The target was a bacterial riboflavin kinase, the enzyme that phosphorylates riboflavin to make flavin mononucleotide.

Target sequence: MQTVTGIITPHRGRGTRLGVPTINLPAPADIPDGVYAGYVQHQSNRYPAAVFVGAAITFGEQDRQIEAHIIDQTITLTGAVTIDLIKCIRPNQRFPNSEQLQQQMQSDIRVIKQCLQELSQNN

Starting minibinder, 91 residues: MTKEEILERLSEAADEYVEKVLEELGYLPFDMSALLEFVFEALEEILPDDEELADELYDIFYDVYEEAQRKNKFDPEAILKIWLKAVEEKL

The two are predicted to dock like this:
């Protein structure tokens, strides 16, 4: 298990969404790229998450990032977070189209949920 | 700008963004933060003089984005298509 701590900086927003936080942190060099089963910890709460490590698509951004998606929920977090990378479920893959990407991501969510459920039962 | 011109420019920008994402789908398939930044910047570039409309279109986008997150949908192309259809109806 590896952990990464950082501060979530809100992306710019507008209208009613003036500070839009996403769960992104710079990726340490010693964490391999891939898709991980993990958790996001924030203010004494721990949320099951799909965690992705690799290059990000942003205008002008070229650094490796850790990006976390809290599974089955919409939760807005700001400030300090800790991301637990529990188990790498697969390496990053290239996809020929967005439909195949989405199919793989849905499978990843199922695998991640099973992985985290099995580990919590063994504690 | 006319309603048709606004929709055309937003659609073209979205197509260019999706092409970039498809070139990089092997590394960070859930890069939704890039999508948020893309929409913010596209609205600033295309509607620099109409802050009220830009605000309204961003709020529509964020509602679509939140629904996608709740459903674990990770397809920026699908999200942008839903958004642009709602924009067309708004305009």
């Amino acid at each position: 298990m590896q952990t990464v701590t950082g501060i979530i900086t809100p992306h710019r927003g507008r209208g009613t969404r003036l500070g839009v936080p996403t769960i992104n942190l710079p990726a340490p060099a010693d964490i391999p790229d891939g898709v991980y089963a993990g958790y996001v910890q924030h203010q004494s709460n721990r949320y099951p998450a799909a965690v992705f490590v690799g290059a990000a698509i942003t205008f002008g951004e070229q650094d490796r990032q850790i990006e976390a998606h809290i599974i089955d929920q919409t939760i807005t977090l700001t400030g300090a977070v800790t991301i637990d990378l529990i188990k790498c479920i697969r390496p990053n893959q290239r996809f020929p189209n967005s439909e195949q990407l989405q199919q793989q991501m849905q499978s990843d969510i199922r695998v991640i949920k099973q992985c985290l459920q099995e580990l919590s039962q063994n504690n | 700008m006319t309603k048709e011109e606004i929709l055309e420019r937003l659609s073209e920008a979205a197509d260019e963004y999706v092409e970039k994402v498809l070139e990089e789908l092997g590394y960070l398939p859930f890069d939704m933060s890039a999508l948020l930044e893309f929409v913010f910047e596209a609205l600033e570039e295309i509607l620099p003089d109409d802050e009220e409309l830009a605000d309204e279109l961003y709020d529509i986008f964020y509602d679509v984005y939140e629904e996608a997150q709740r459903k674990n949908k990770f397809d920026p192309e699908a999200i942008l298509k839903i958004w642009l259809k709602a924009v067309e109806e708004k305009l």

The site spanned the target's arginine-rich loop from H11 to R17, strands bearing F52, E67 and H69, and a loop and helix running from N92 to I109. The binder met it with helices and their connecting loops. Every structure and binding outcome here was computed, and none was measured. Swaps below are in the binder, and the residues they touch belong to the target.

The first mutant carried Q69R, in the binder's third helix, where glutamine had grazed H69, Q73 and T74. Against the starting design, it was predicted to tie on affinity. Arginine hydrogen-bonded to the backbone of T74 and I75, but contacts lost elsewhere may have offset this.

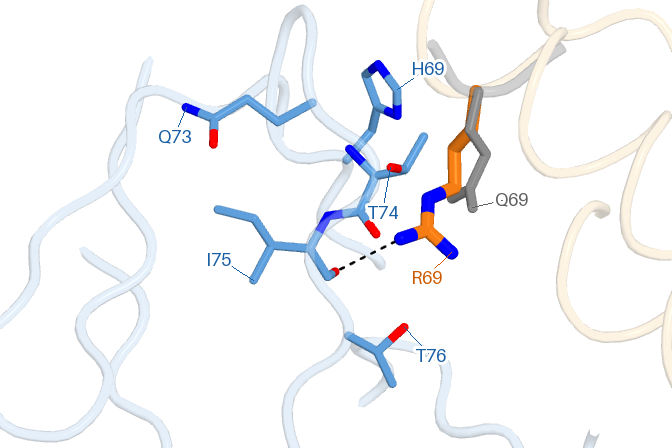
Q69R near target H69, T74 and I75, with the old side chain gray, the new one orange and target residues blue. Here and below, any dashes link polar atoms that lie close in one sampled model; the description keeps to bonds found in a majority of the models.

Next came D31N and S33F. The binder's loop residue D31 had hydrogen-bonded to I57 and E67, despite sharing E67's charge, while S33 bonded to N24 and E67. There was reason to expect binding neither stronger nor weaker. Asparagine removed the repulsion but made little contact, and phenylalanine packed on H11, T22 and N24, so lost hydrogen bonds perhaps cancelled the gains.

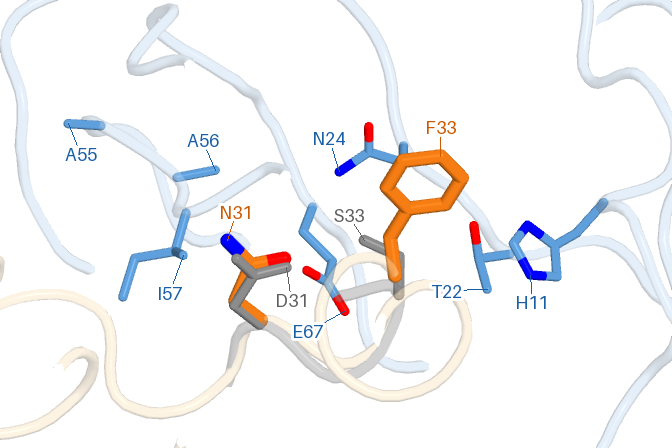
S33F and D31N with target H11, T22, N24 and E67.

F40L shrank a second-helix side chain that lay against R12, G13 and R14. The predicted outcome for binding was no change. Leucine covered the same residues, suggesting that a ring was unnecessary.

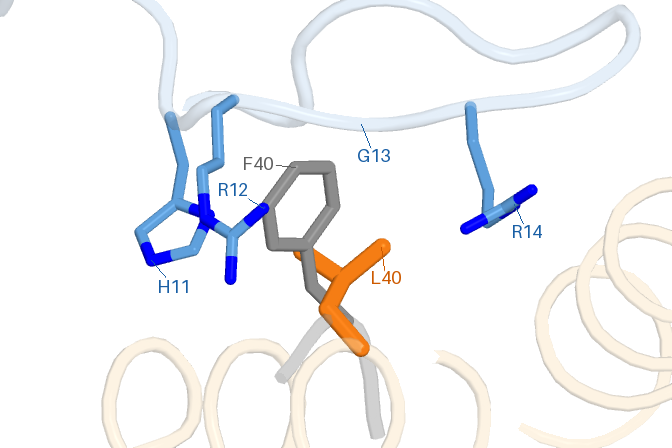
F40L with target R12, G13 and R14.

Y65F removed the hydroxyl from a third-helix tyrosine that had only brushed T22. Against the starting design, this mutant was predicted to win on affinity. Phenylalanine packed on T22, perhaps more easily without a polar group to bury. Y65F was carried forward.

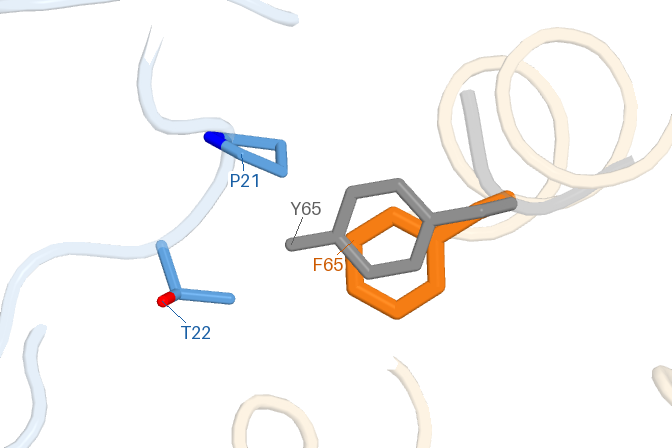
Y65F with target P21 and T22.

D31V, F40W, E51I and F74M came together. In the binder, D31 had sat near E67, F40 on R12 to R14, E51 at the edge of R14, and the loop residue F74 on H69, M105 and I109. Binding was expected to be about as strong as in the best design so far. Valine found L101, but tryptophan lost R12, isoleucine held no contact and methionine lost I109, so gains and losses may have balanced.

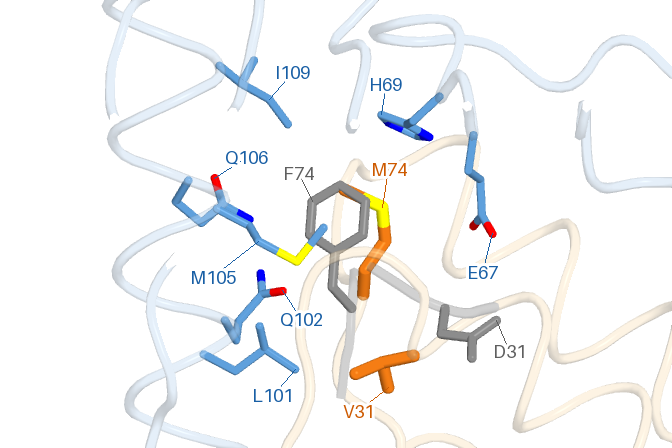
F74M and D31V with target E67, H69, L101, M105 and I109.

F40Y was paired with R70A, replacing the ring on R12 to R14 and a third-helix arginine that skimmed D72 to T74. Predicted binding was essentially unchanged. Tyrosine kept the ring's contacts and alanine bonded to T74 through its backbone, so neither original side chain seemed essential.

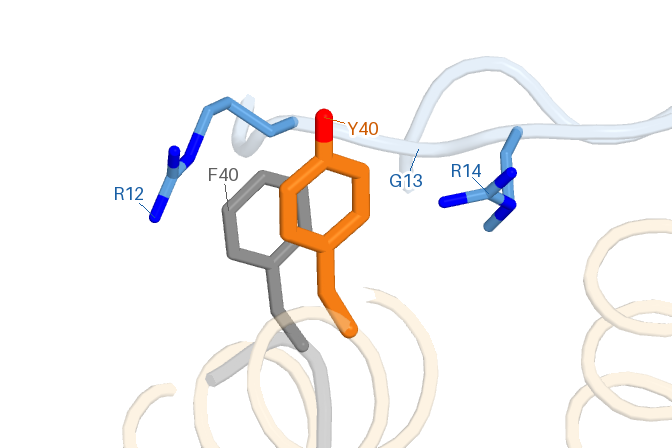
F40Y with target R12, G13 and R14.

Another mutant combined L25V, F40W, Q69M and K73Q. The binder's L25 had grazed R94 and L101, F40 covered R12 to R14, Q69 bonded to P21's backbone, and K73 brushed Q102. It drew with the best design so far on predicted affinity. Valine's backbone bonded to R94, methionine packed on H69 and glutamine on Q102, while tryptophan again lost R12. These exchanges apparently evened out.

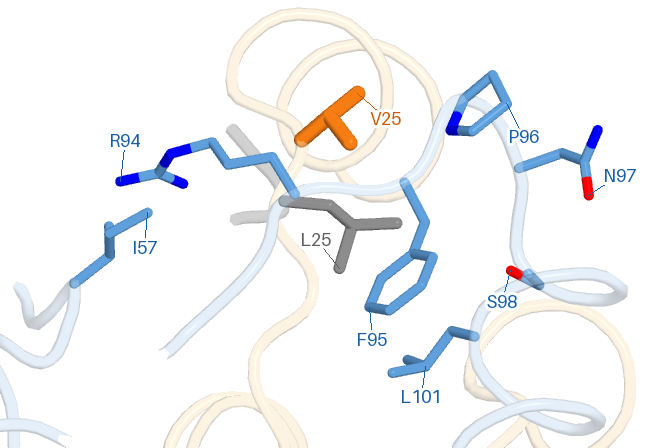
L25V with target R94, F95 and L101.

E44K and F74M replaced a second-helix glutamate barely reaching R14 and the ring on H69, M105 and I109. There was reason to expect weaker binding. Lysine held no contact, methionine lost I109, and binder D55 lost its salt bridge to R14. Positive charge near the arginines and thinner packing were both plausible causes.

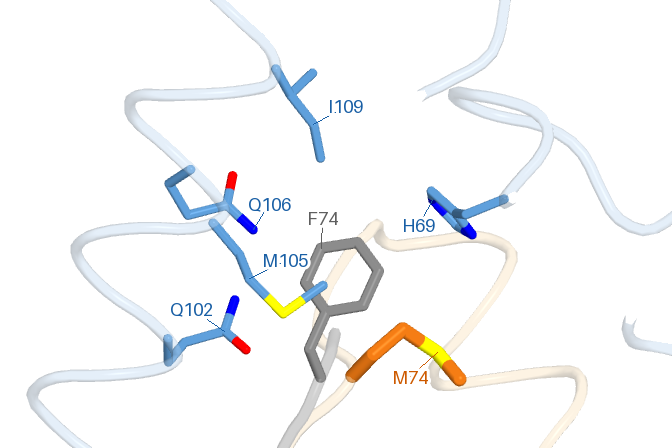
F74M with target H69, M105 and I109.

K20E reversed a first-helix charge that had scarcely touched T58. The predicted outcome for binding was an improvement. Glutamate made no steady contact, so its own interactions did not explain this, although binder Y27 gained packing and a backbone hydrogen bond with F95. K20E joined Y65F.

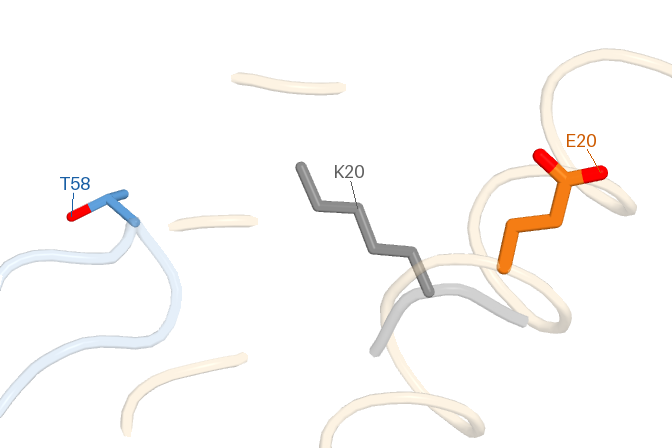
K20E with target T58.

D31S replaced an aspartate that by now only grazed L101. Against the best design so far, the mutant lost on predicted affinity. Serine hydrogen-bonded to E67, but binder Y27 let go of F95 and P96, which may have cost more.

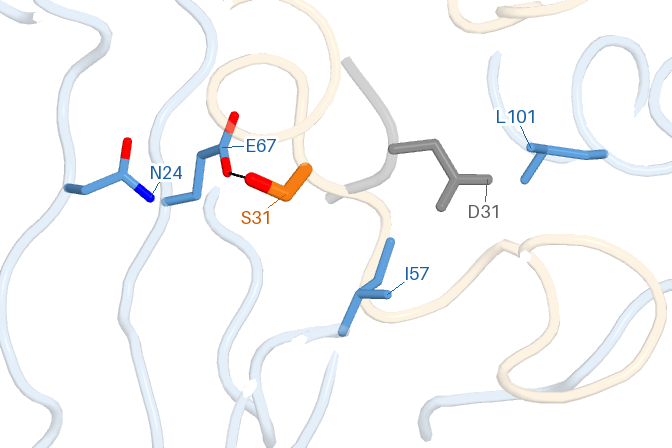
D31S with target N24, E67 and L101.

P29M and F40Y altered a loop proline packed on F52, L101 and M105, and the ring on R12 to R14. Binding was expected to weaken. Tyrosine kept its contacts, but methionine retained only L101, and binder Y27 again left F95. Losing proline's rigidity may have unsettled the loop.

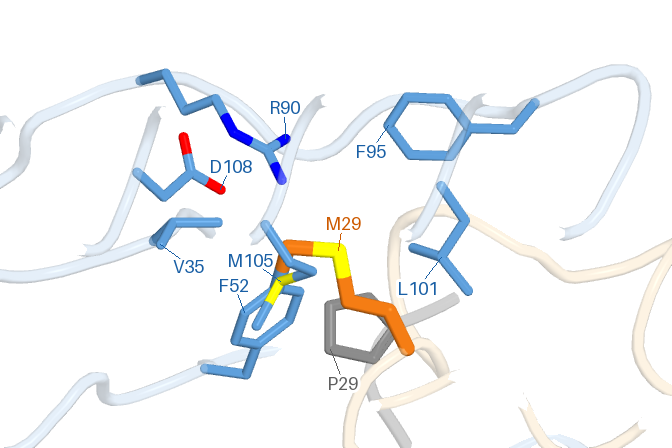
P29M with target F52, L101 and M105.

G26W put a large ring on a loop glycine whose backbone had bonded to R94. The computed outcome for binding was a decline. Tryptophan packed on R94 and kept a backbone bond, yet binder Y27 lost F95 and P96, suggesting that the loop accommodated the bulk poorly.

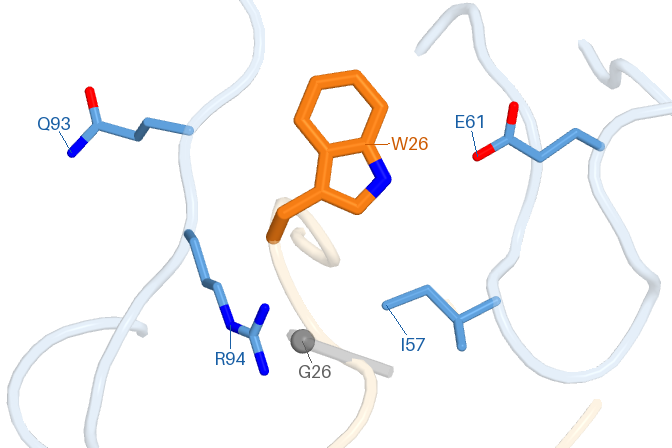
G26W with target Q93 and R94, the old binder laid onto the new pose.

L22F, P29M, F40Y and K73F were then combined. The binder's first-helix L22 had no steady contact, P29 lay on F52, L101 and M105, F40 on R12 to R14, and K73 barely met Q102. This mutant was predicted to beat the best design so far on affinity. F22 packed on F95 to S98 and L101, M29 shifted onto F52 to G54 and A56, Y40 held its place, and F73 packed on Q102. Since P29M with F40Y had fared worse, the added phenylalanines probably mattered, perhaps by compensating for binder Y27's departure from F95. All four swaps were kept.

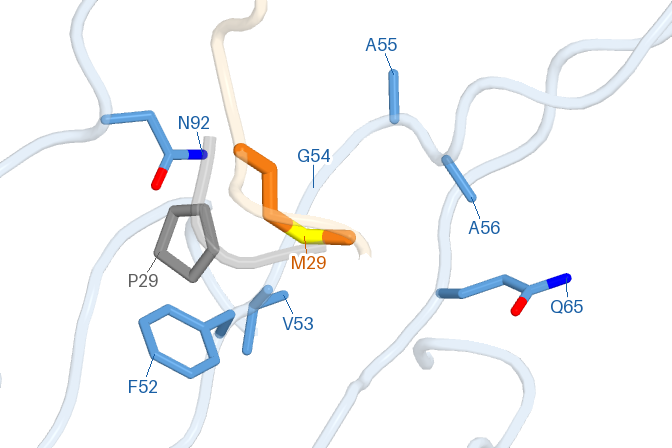
P29M with target F52, V53, G54 and A56, the old binder laid onto the new pose.

L28Q changed a loop leucine that had packed on R94 and shared a backbone bond with Q93. There was reason to expect neither stronger nor weaker binding. Glutamine lay against N92 to R94, a polar stretch that apparently accepted either side chain.

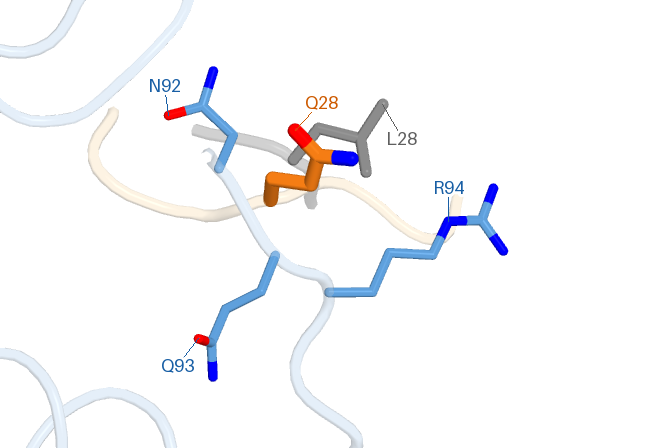
L28Q with target N92, Q93 and R94.

L28T and F74M replaced that same leucine and the ring on H69, M105 and I109. The predicted result was a decline in binding. Threonine moved to F52, M74 missed I109, and binder M29 lost V53, G54 and A56. Either swap could have been responsible for the thinner packing.

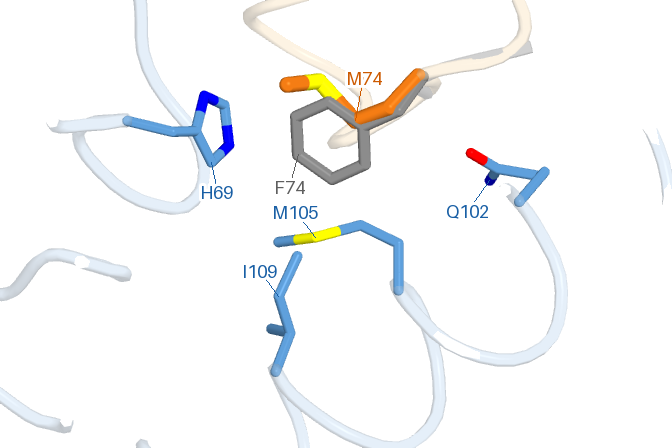
F74M with target H69, M105 and I109.

D31A came with L36K. The binder's D31 had touched A56 and bonded to I57 near E67, while its second-helix L36 packed on H11, P21 and T22. Against the best design so far, the pair lost on predicted affinity. Alanine merely grazed L101, and lysine bonded to V20 and T22. Binder M32 and S33 lost their backbone bonds to E67, possibly outweighing the new ones.

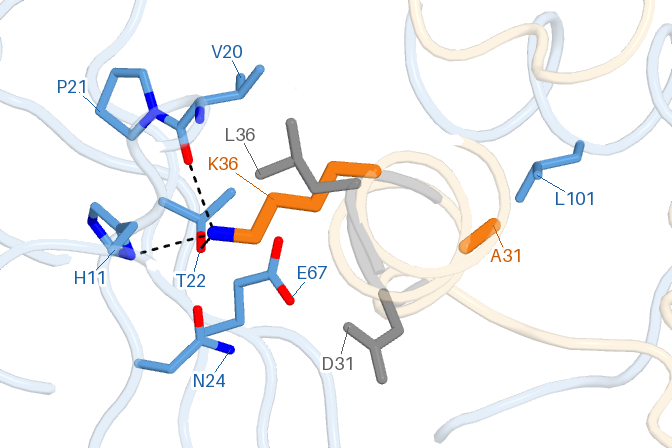
L36K and D31A with target V20, T22, E67 and L101.

L36D alone replaced the leucine on H11, P21 and T22. Binding was expected to be weaker. Aspartate packed only on V20, and binder S33 again lost its backbone bond to E67. Taken with the lysine mutant, this suggested that burying either charge here was costly.

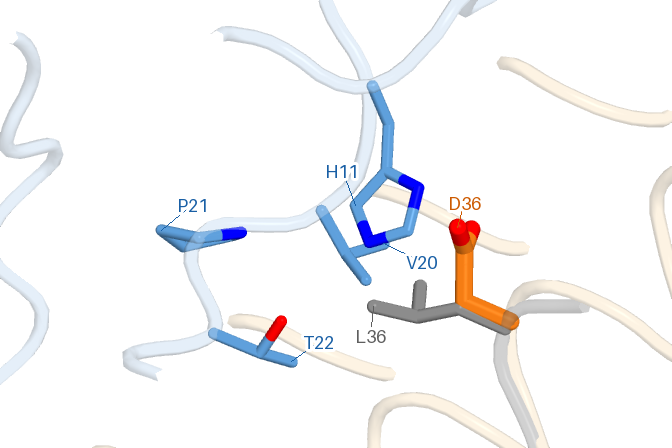
L36D with target H11, V20, P21 and T22.

A34P, E37Y, E41G and E51Q arrived together. The binder's A34 had brushed I57, E37 and E41 formed salt bridges with R12, and E51 grazed R14. The predicted outcome for binding was a decline. Tyrosine packed on H11 and glutamine bonded to R14, but proline and glycine held no contact. The lost salt bridges were likely contributors, though proline and glycine can also destabilize a helix.

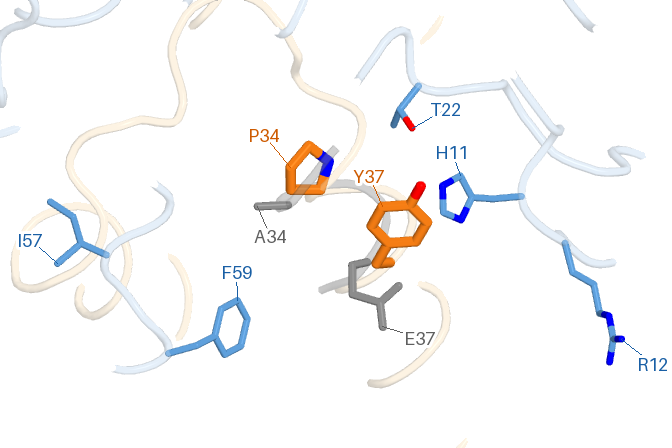
E37Y and A34P with target H11, R12 and I57.

D31S was paired with P76I. The aspartate had touched A56 and I57 beside the like-charged E67, and the fourth-helix proline had packed on S98 and L101. This mutant was predicted to win on affinity against the best design so far. Serine bonded to E67, and isoleucine, which has the backbone NH that proline lacks, bonded to S98. D31S alone had lost in an earlier background, so P76I or the intervening swaps may have made the difference. Both were kept.

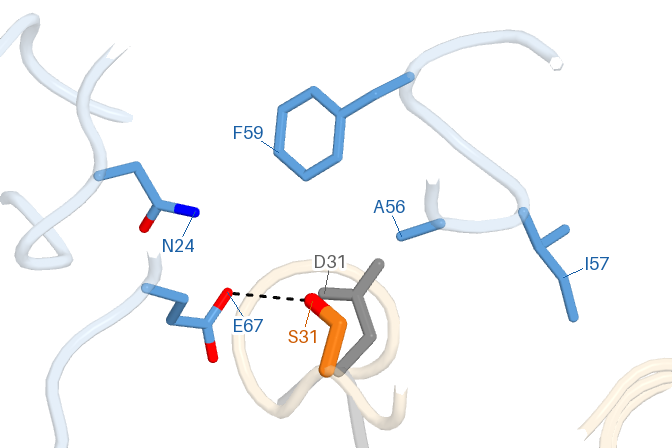
D31S with target A56, I57 and E67.

That mutant was the best overall, carrying K20E, L22F, P29M, D31S, F40Y, Y65F, K73F and P76I. It had a confidently modelled interface and was predicted to bind far better than the start.

Final sequence: MTKEEILERLSEAADEYVEEVFEELGYLMFSMSALLEFVYEALEEILPDDEELADELYDIFYDVFEEAQRKNFFDIEAILKIWLKAVEEKL

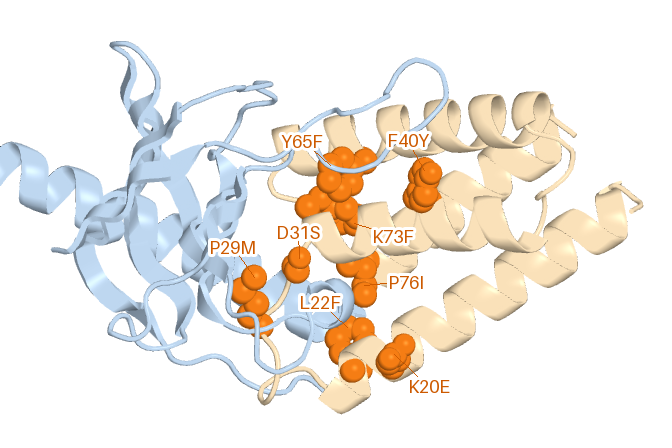
The final complex, with the target pale blue, the binder pale orange and side chains that differ from the start as orange spheres.

For this target, the predictions favor acidic side chains facing the arginines: binder E37 and E41 toward R12, E44 and D55 toward R14, and D63 and E66 toward R17. They also favor hydrophobic packing, with binder F22 on F95 and L101, M29 and F30 around F52, F73 on Q102, and F74 on H69, M105 and I109, although several of these were never tested alone. Near target T22, phenylalanine at binder position 65 was preferred to tyrosine, and leucine at 36 to a charged residue. Position 40 accepted leucine or an aromatic ring.

Small polar residues at binder positions 31 and 33 supplied hydrogen bonds to target E67, though serine at 31, like methionine at 29, appeared in both winning and losing mutants. The predictions argue against charge at 36, tryptophan at 26 and, less firmly, methionine at 74 or the removal of acids facing the arginine-rich loop.